The target was a NIPSNAP domain-containing protein from Chloroflexota.

Target sequence: MIVERLVFTAKFGQGDTVVTAFKEWQERFNARFGLSARLLVDVTGPMFTVVVENEYRDMAHMAEVGARERAFFAEPEFQQWFARWSNAVEQGARELYEVVA

Starting nanobody, numbered sequentially like the target: QVQLVESGGGLVQAGGSLRLSCAASGRTSIIQATGWFRQAPGKEREFVAAIAKRSGSTYYADSVKGRFTISRDNAKNTVYLQMNSLKPEDTAVYYCAAEKIDLGYLDSEGLYHYWGQGTQVTVSS

A model of the two together, with the target as the first chain:
Amino acid sequence: MIVERLVFTAKFGQGDTVVTAFKEWQERFNARFGLSARLLVDVTGPMFTVVVENEYRDMAHMAEVGARERAFFAEPEFQQWFARWSNAVEQGARELYEVVA
Amino acid sequence: QVQLVESGGGLVQAGGSLRLSCAASGRTSIIQATGWFRQAPGKEREFVAAIAKRSGSTYYADSVKGRFTISRDNAKNTVYLQMNSLKPEDTAVYYCAAEKIDLGYLDSEGLYHYWGQGTQVTVSS
Repeated sequence: MIVERLVFTAKFGQGDTVVTAFKEWQERFNARFGLSARLLVDVTGPMFTVVVENEYRDMAHMAEVGARERAFFAEPEFQQWFARWSNAVEQGARELYEVVA
Repeated sequence: QVQLVESGGGLVQAGGSLRLSCAASGRTSIIQATGWFRQAPGKEREFVAAIAKRSGSTYYADSVKGRFTISRDNAKNTVYLQMNSLKPEDTAVYYCAAEKIDLGYLDSEGLYHYWGQGTQVTVSS
């Protein structure tokens, strides 16, 4: 089991913009990829943190989904969605974890 | 924000080598990945190579794998593209790009936020 965590630092006061965008992603796009994300925000720690967690069976499953996502990245629908929130983010990165217990 | 300046382009004979540099300035701490893209006349811009900040992992287009090497000097905020065994089909304007949001798709130009103005590489036969 692989856990993917997309960890974003939103610009001051822009956390809701990022959360709203990923709720939309869940509703419109995740069925296409067979994913169900968990959305987390900070309670303590760095303010304006948004985390999107996905689970994959293994690295091969993640690679298969990734290939389908790459094809979608060229589509206007994705670019429009990405443009709505990416400017509200200071930075973000993907973290991968293996479930060991 | 972030400014990127490419250097090291020029004219070279086939089989030769060039080293491109991408110097970053401004708020460089937000950069999560740096990539190189190229555009030949009349063609769409294509991915060449990228390096991720956190993992240090490198990625290459199939057409350059084994000939090009991407590397990073953190002290200088500079990313390099060492281009060996150059071919006429490598002739293009080479662009440096930086990503503040690393989603793990470093070959997708639409995810890059900052772009340099490009440097010309010409490989003569």

All structures and shifts in binding described here were computed from modelled interfaces, and none was measured.

## Candidate 1

Changing Asp102 to Ser in the nanobody's CDR3 was predicted to weaken binding greatly. Asp102 had formed backbone hydrogen bonds with target strand residues Gly92 and Arg94 and rested against Ala93. Serine gave no reliable model of the complex. It retains the same backbone groups, so those bonds alone did not explain the result.

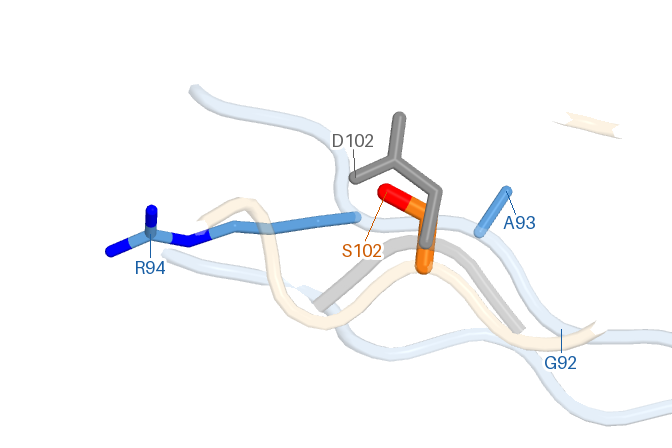
Asp102 to Ser near Gly92, Ala93 and Arg94, with the old side chain gray, the new one orange and target residues blue. The close-ups each come from a single predicted structure, whose polar contacts are dashed; the text follows the consensus of the predictions, so the two can differ.

## Candidate 2

Arg27 to Tyr, in CDR1, was predicted to weaken binding. Arginine had made a salt bridge with the target's Glu90, which the uncharged tyrosine only grazed. Packing also disappeared between binder Arg54 and target Glu95, and between binder Asp102 and target Ala93, so the cost may have extended beyond the charge pair.

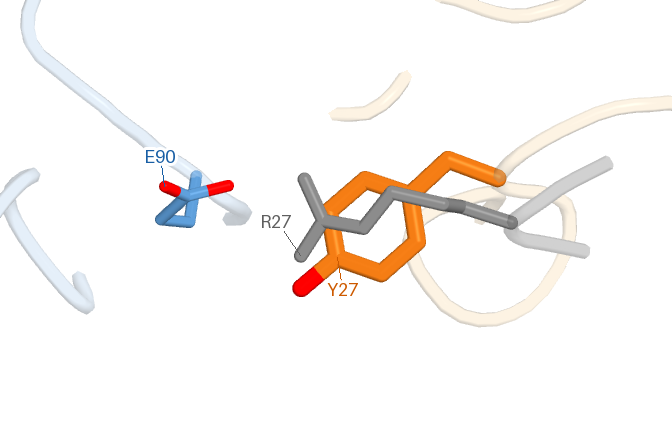
Arg27 to Tyr beside target Glu90.

## Candidate 3

Together, Lys100 to Thr and Leu111 to Thr in CDR3 were predicted to weaken binding sharply. Despite lying near the target's like-charged Lys11, Lys100 had hydrogen-bonded to the target backbone at Ser86, Val89 and Gly92. Leu111 had covered target Phe73, Phe78 and Phe82. No dependable pose emerged, and either short, polar replacement could have been responsible.

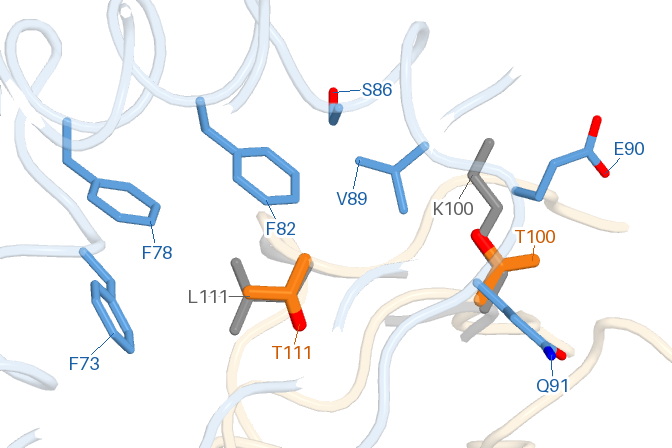
Lys100 to Thr and Leu111 to Thr, with target Phe73, Phe78, Phe82, Ser86 and Val89.

## Candidate 4

Pairing Arg27 to Tyr with Ile30 to Lys in CDR1 was predicted to weaken binding. Tyr27 made no lasting contact, while Lys30 took over the salt bridge to target Glu90, which isoleucine had only brushed. Relocating the positive charge apparently did not compensate for tyrosine at 27.

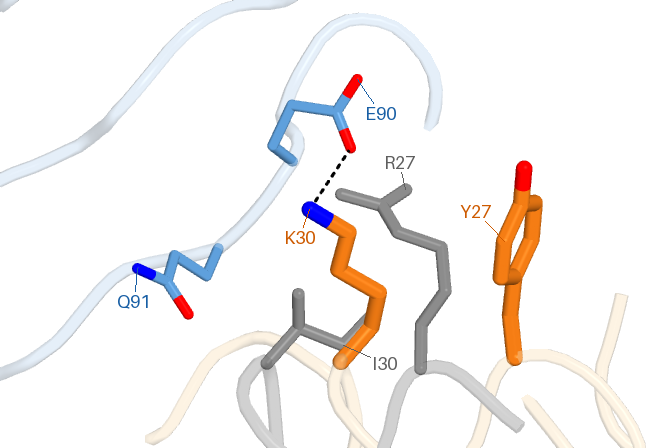
Arg27 to Tyr and Ile30 to Lys near target Glu90 and Gln91.

## Candidate 5

Tyr105 to His, in CDR3, was predicted to strengthen binding greatly, and this became the parent sequence. Histidine kept tyrosine's hydrogen bond to target Glu69 and its packing against Gly66, Glu69 and Phe73, but left Arg70. Binder Ile101 gained target Phe82, and binder Asp102 traded its backbone bond with Arg94 for packing there. The smaller polar ring may have let the loop settle better against the helix.

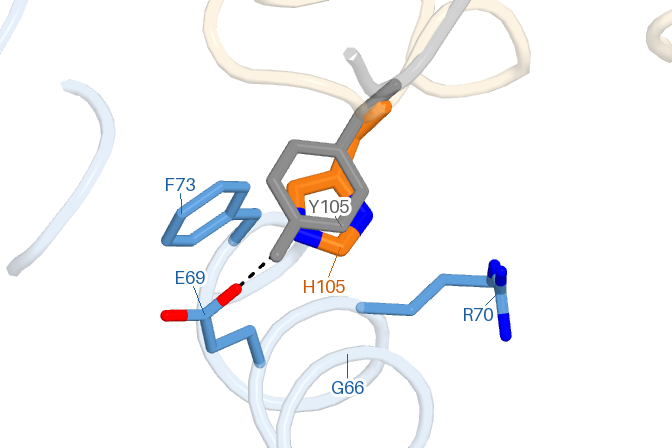
Tyr105 to His with target Gly66, Glu69, Arg70 and Phe73.

## Candidate 6

With Ser108 to Phe in CDR3, predicted binding stayed about the same. Serine had scarcely reached target Arg70 and Phe73, whereas the ring lay against both and Ala74. Binder Leu103 also gained Phe73. The added contact brought no clear benefit, and the parent sequence was retained.

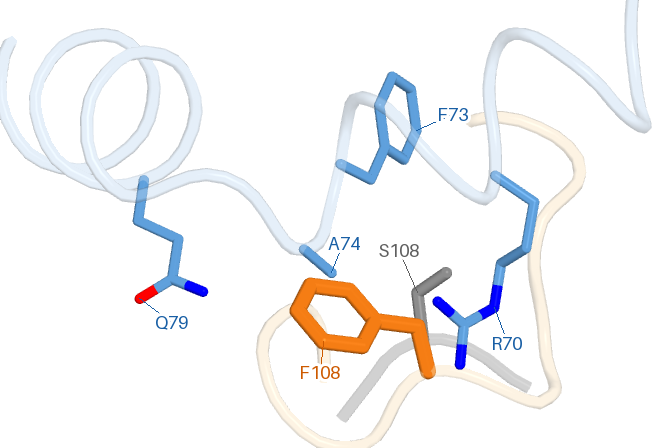
Ser108 to Phe near target Arg70, Phe73, Ala74 and Gln79.

## Candidate 7

Ile101 to Phe, combined with His105 back to Tyr, was predicted to weaken binding substantially. Phe101 kept isoleucine's contacts with target Phe8, Phe82, Trp85, Ser86 and Val89 and extended to Gln91 and Gly92, where binder Gln32 lost its hold. Tyr105 still hydrogen-bonded to target Glu69. The ring at 101 may have crowded the strand, but undoing the histidine change could itself explain the loss.

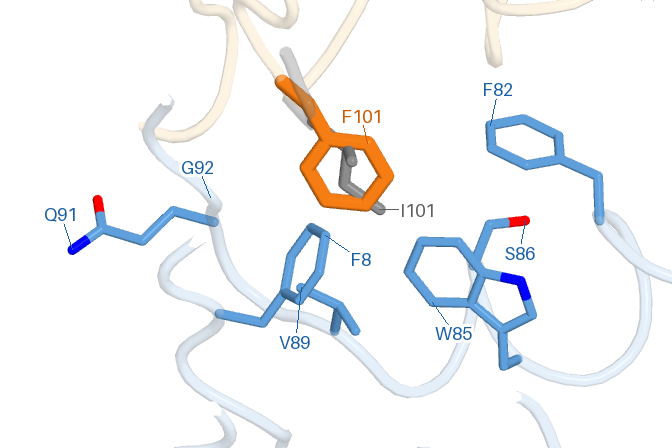
Ile101 to Phe among target Phe8, Phe82, Trp85, Val89, Gln91 and Gly92.

## Candidate 8

Asp102 to Gly was predicted to weaken binding severely. The backbone bond to target Gly92 and the packing on Arg94 gave way to glancing contacts, and binder Lys100 lost its bond to the backbone of target Ser86. Given that serine had also fared poorly, aspartate's side chain probably helped position this stretch of loop.

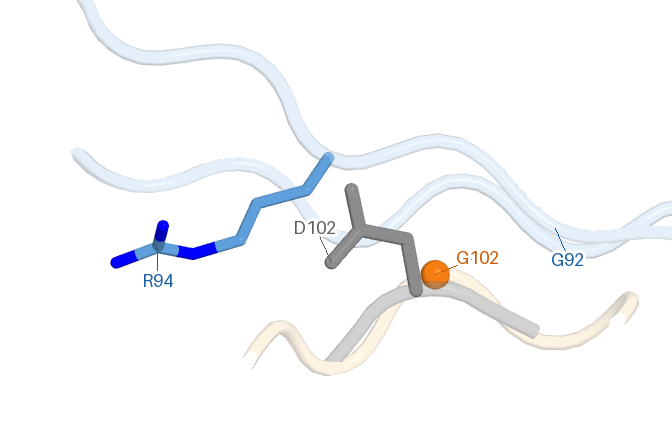
Asp102 to Gly beside target Gly92 and Arg94.

## Candidate 9

Arg27 to Thr with Ile30 to Gln left predicted binding essentially unchanged and was not kept. The salt bridge to target Glu90 vanished, but Gln30 supplied a hydrogen bond to that residue. A neutral donor may have compensated, and the charge pair appeared dispensable in this combination.

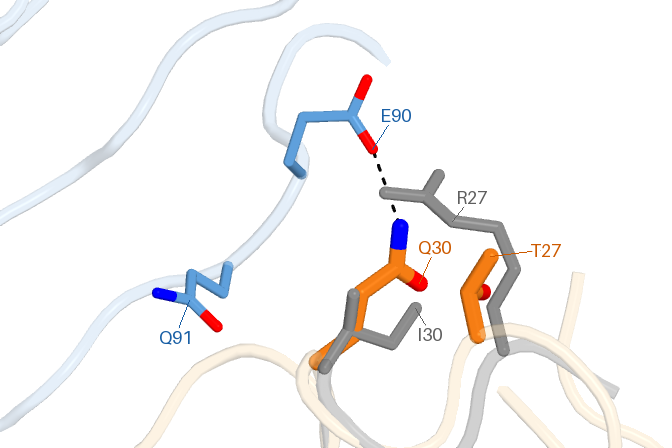
Arg27 to Thr and Ile30 to Gln near target Glu90 and Gln91.

## Candidate 10

Asp102 to Leu and Asp107 to Glu, both in CDR3, were jointly predicted to weaken binding greatly. The aspartates had respectively met the target's Gly92 and Arg94 and formed a salt bridge with its Arg70. The new complex could not be modelled with confidence. Earlier results made position 102 the likelier cause.

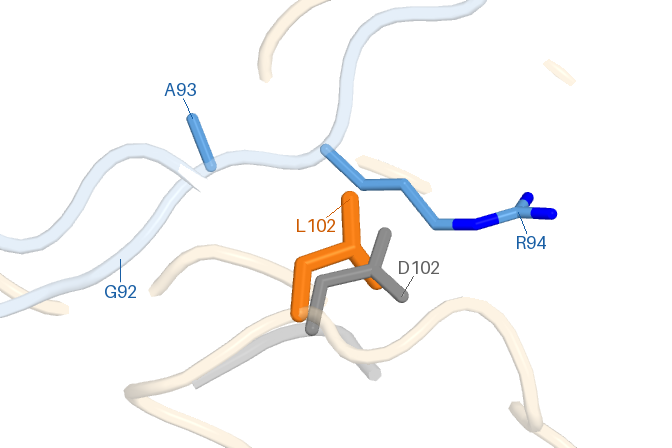
Asp102 to Leu with target Gly92, Ala93 and Arg94.

## Candidate 11

Ser108 to Phe plus Gly110 to Tyr in CDR3 was predicted to strengthen binding, and both entered the parent sequence. Phe108 again covered target Arg70, Phe73 and Ala74. Where glycine had made little contact, Tyr110 packed against target Phe78, Gln79 and Phe82 and hydrogen-bonded to the Phe73 backbone, while binder Leu111 withdrew from Phe73 and Phe78. Because Phe108 alone had been neutral, the gain probably came from tyrosine covering this aromatic patch, perhaps with its help.

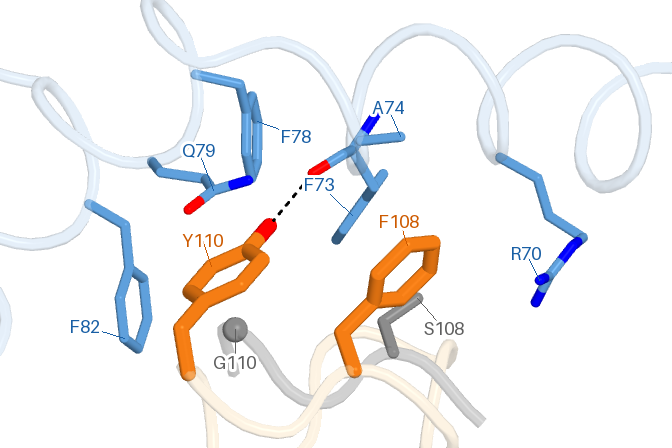
Ser108 to Phe and Gly110 to Tyr against target Arg70, Phe73, Ala74, Phe78, Gln79 and Phe82.

## Candidate 12

Gly104 to Trp with Phe108 to Gln, in CDR3, was predicted to weaken binding considerably. Glycine had only skimmed target Arg94, whereas tryptophan reached Phe22, Trp25, Phe73 and Trp81. Gln108 lost the packing on target Arg70, and binder His105 lost its bond to Glu69. The bulky indole may have displaced the loop, although the two changes were not separated.

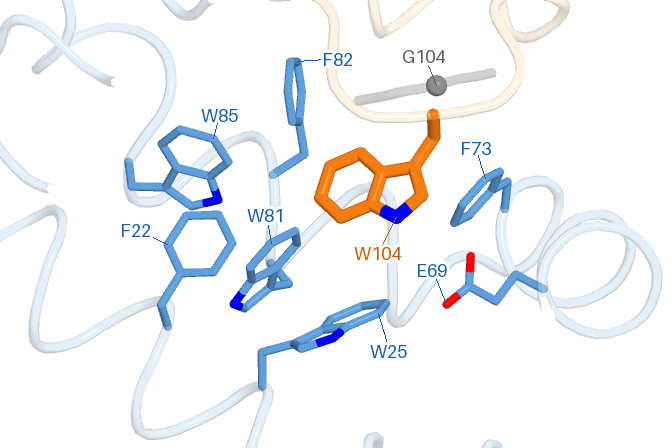
Gly104 to Trp among target Phe22, Trp25, Phe73 and Trp81.

## Candidate 13

Combining Arg27 to Lys and Tyr110 to Asn was predicted to weaken binding. Lysine preserved the salt bridge to target Glu90. Asparagine kept the bond to the target's Phe73 backbone but gave up packing on Phe78, Gln79 and Phe82. Although binder Leu111 returned to Phe73 and Phe78, the missing ring seemed the more likely cost.

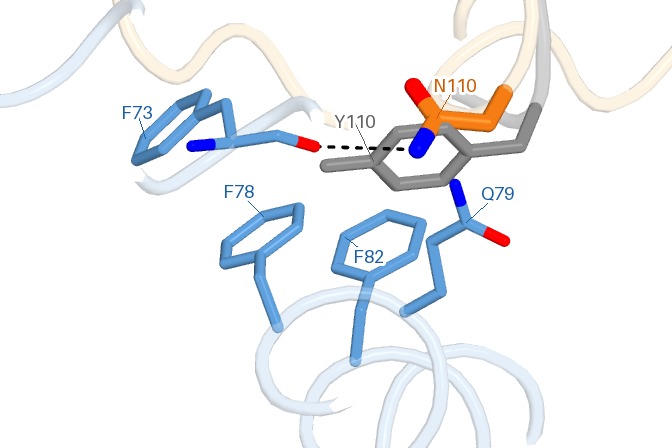
Tyr110 to Asn with target Phe73, Phe78, Gln79 and Phe82.

## Candidate 14

Ala52 to Leu in CDR2, together with Asp107 to Glu, was predicted to strengthen binding, and both were carried forward. Neither residue at 52 made lasting target contact. Glu107 retained the salt bridge with target Arg70 and added packing against it, while binder Leu103 gained target Trp85 and Ile101 lost Phe8. Glutamate's extra reach may have helped, but an indirect contribution from Leu52 remained possible.

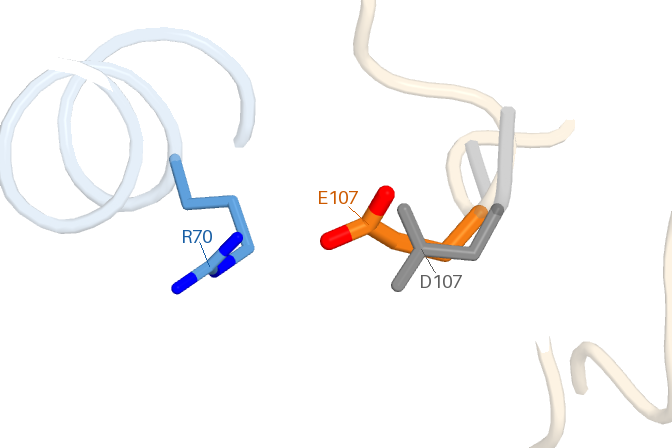
Asp107 to Glu beside target Arg70.

## Candidate 15

On its own, Phe108 to Leu was predicted to weaken binding. Leucine touched target Phe73 but missed Arg70 and Ala74, and binder Leu111 lost Phe73. Although neutral when first introduced, the broad ring appeared useful in this parent sequence.

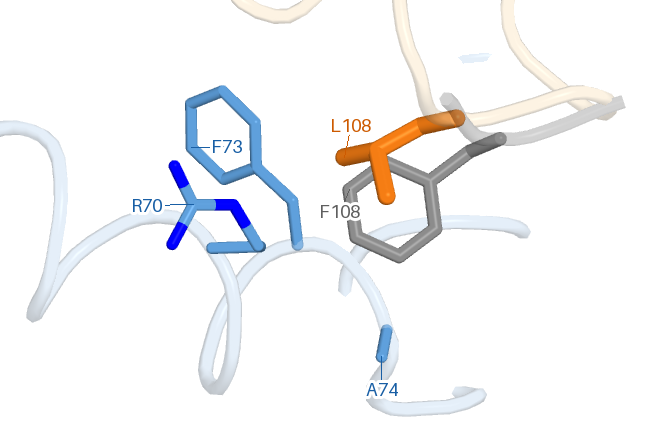
Phe108 to Leu near target Arg70, Phe73 and Ala74.

## Candidate 16

Gly104 to Thr and Phe108 to Tyr together were predicted to weaken binding. Thr104 gained a hydrogen bond to target Arg94, and Tyr108 added one to the Arg70 backbone while retaining the ring's packing. Binder Leu103, however, lost target Trp85. The contacts offered no clear explanation, though the loop may have needed glycine's flexibility.

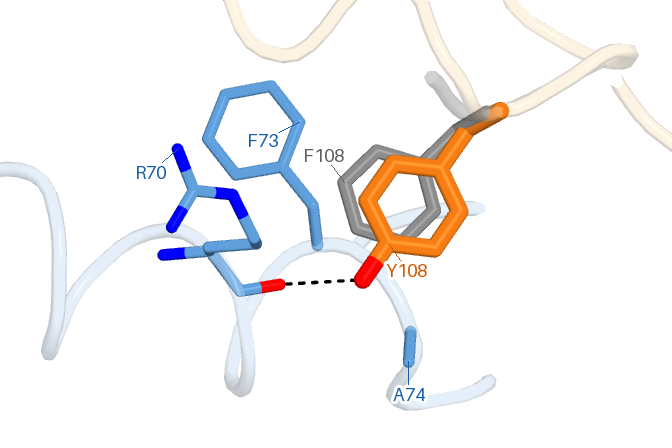
Phe108 to Tyr with target Arg70, Phe73 and Ala74.

## Final design

Candidate 14 was the best overall, with a confidently modelled interface and much stronger predicted binding than the start. It carried Ala52 to Leu, Tyr105 to His, Asp107 to Glu, Ser108 to Phe and Gly110 to Tyr.

Final sequence: QVQLVESGGGLVQAGGSLRLSCAASGRTSIIQATGWFRQAPGKEREFVAAILKRSGSTYYADSVKGRFTISRDNAKNTVYLQMNSLKPEDTAVYYCAAEKIDLGHLEFEYLYHYWGQGTQVTVSS

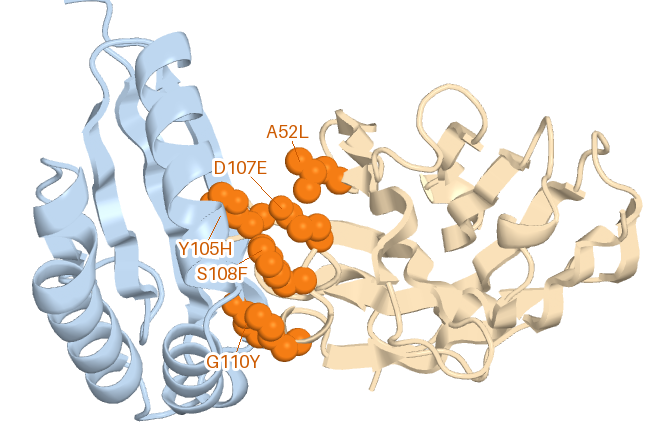
The final complex, with the target pale blue, the binder pale orange and side chains differing from the start as orange spheres.

The predictions favored a CDR3 spanning the target's strand and helices. Binder Lys100 and Asp102 paired with the backbone of target Gly92, while hydrophobic Ile101, Leu103 and Leu111 shared the surface formed by target Phe8, Phe73, Phe82 and Trp85. Along the helices, the preferred binder residues were a compact polar histidine at 105 facing Glu69, an acid at 107 facing Arg70, and aromatic rings at 108 and 110 around Phe73 and Phe78. In CDR1, Arg27 paired with target Glu90, though Thr27 with Gln30 did about as well.

The predictions argued against replacing binder Asp102, placing tyrosine at 27 or 105, or shrinking the rings at 108 and 110. Replacements of Lys100, Ile101, Gly104 and Leu111 also fared poorly, but were tried only alongside other changes. Extra contacts alone did not reliably strengthen predicted binding.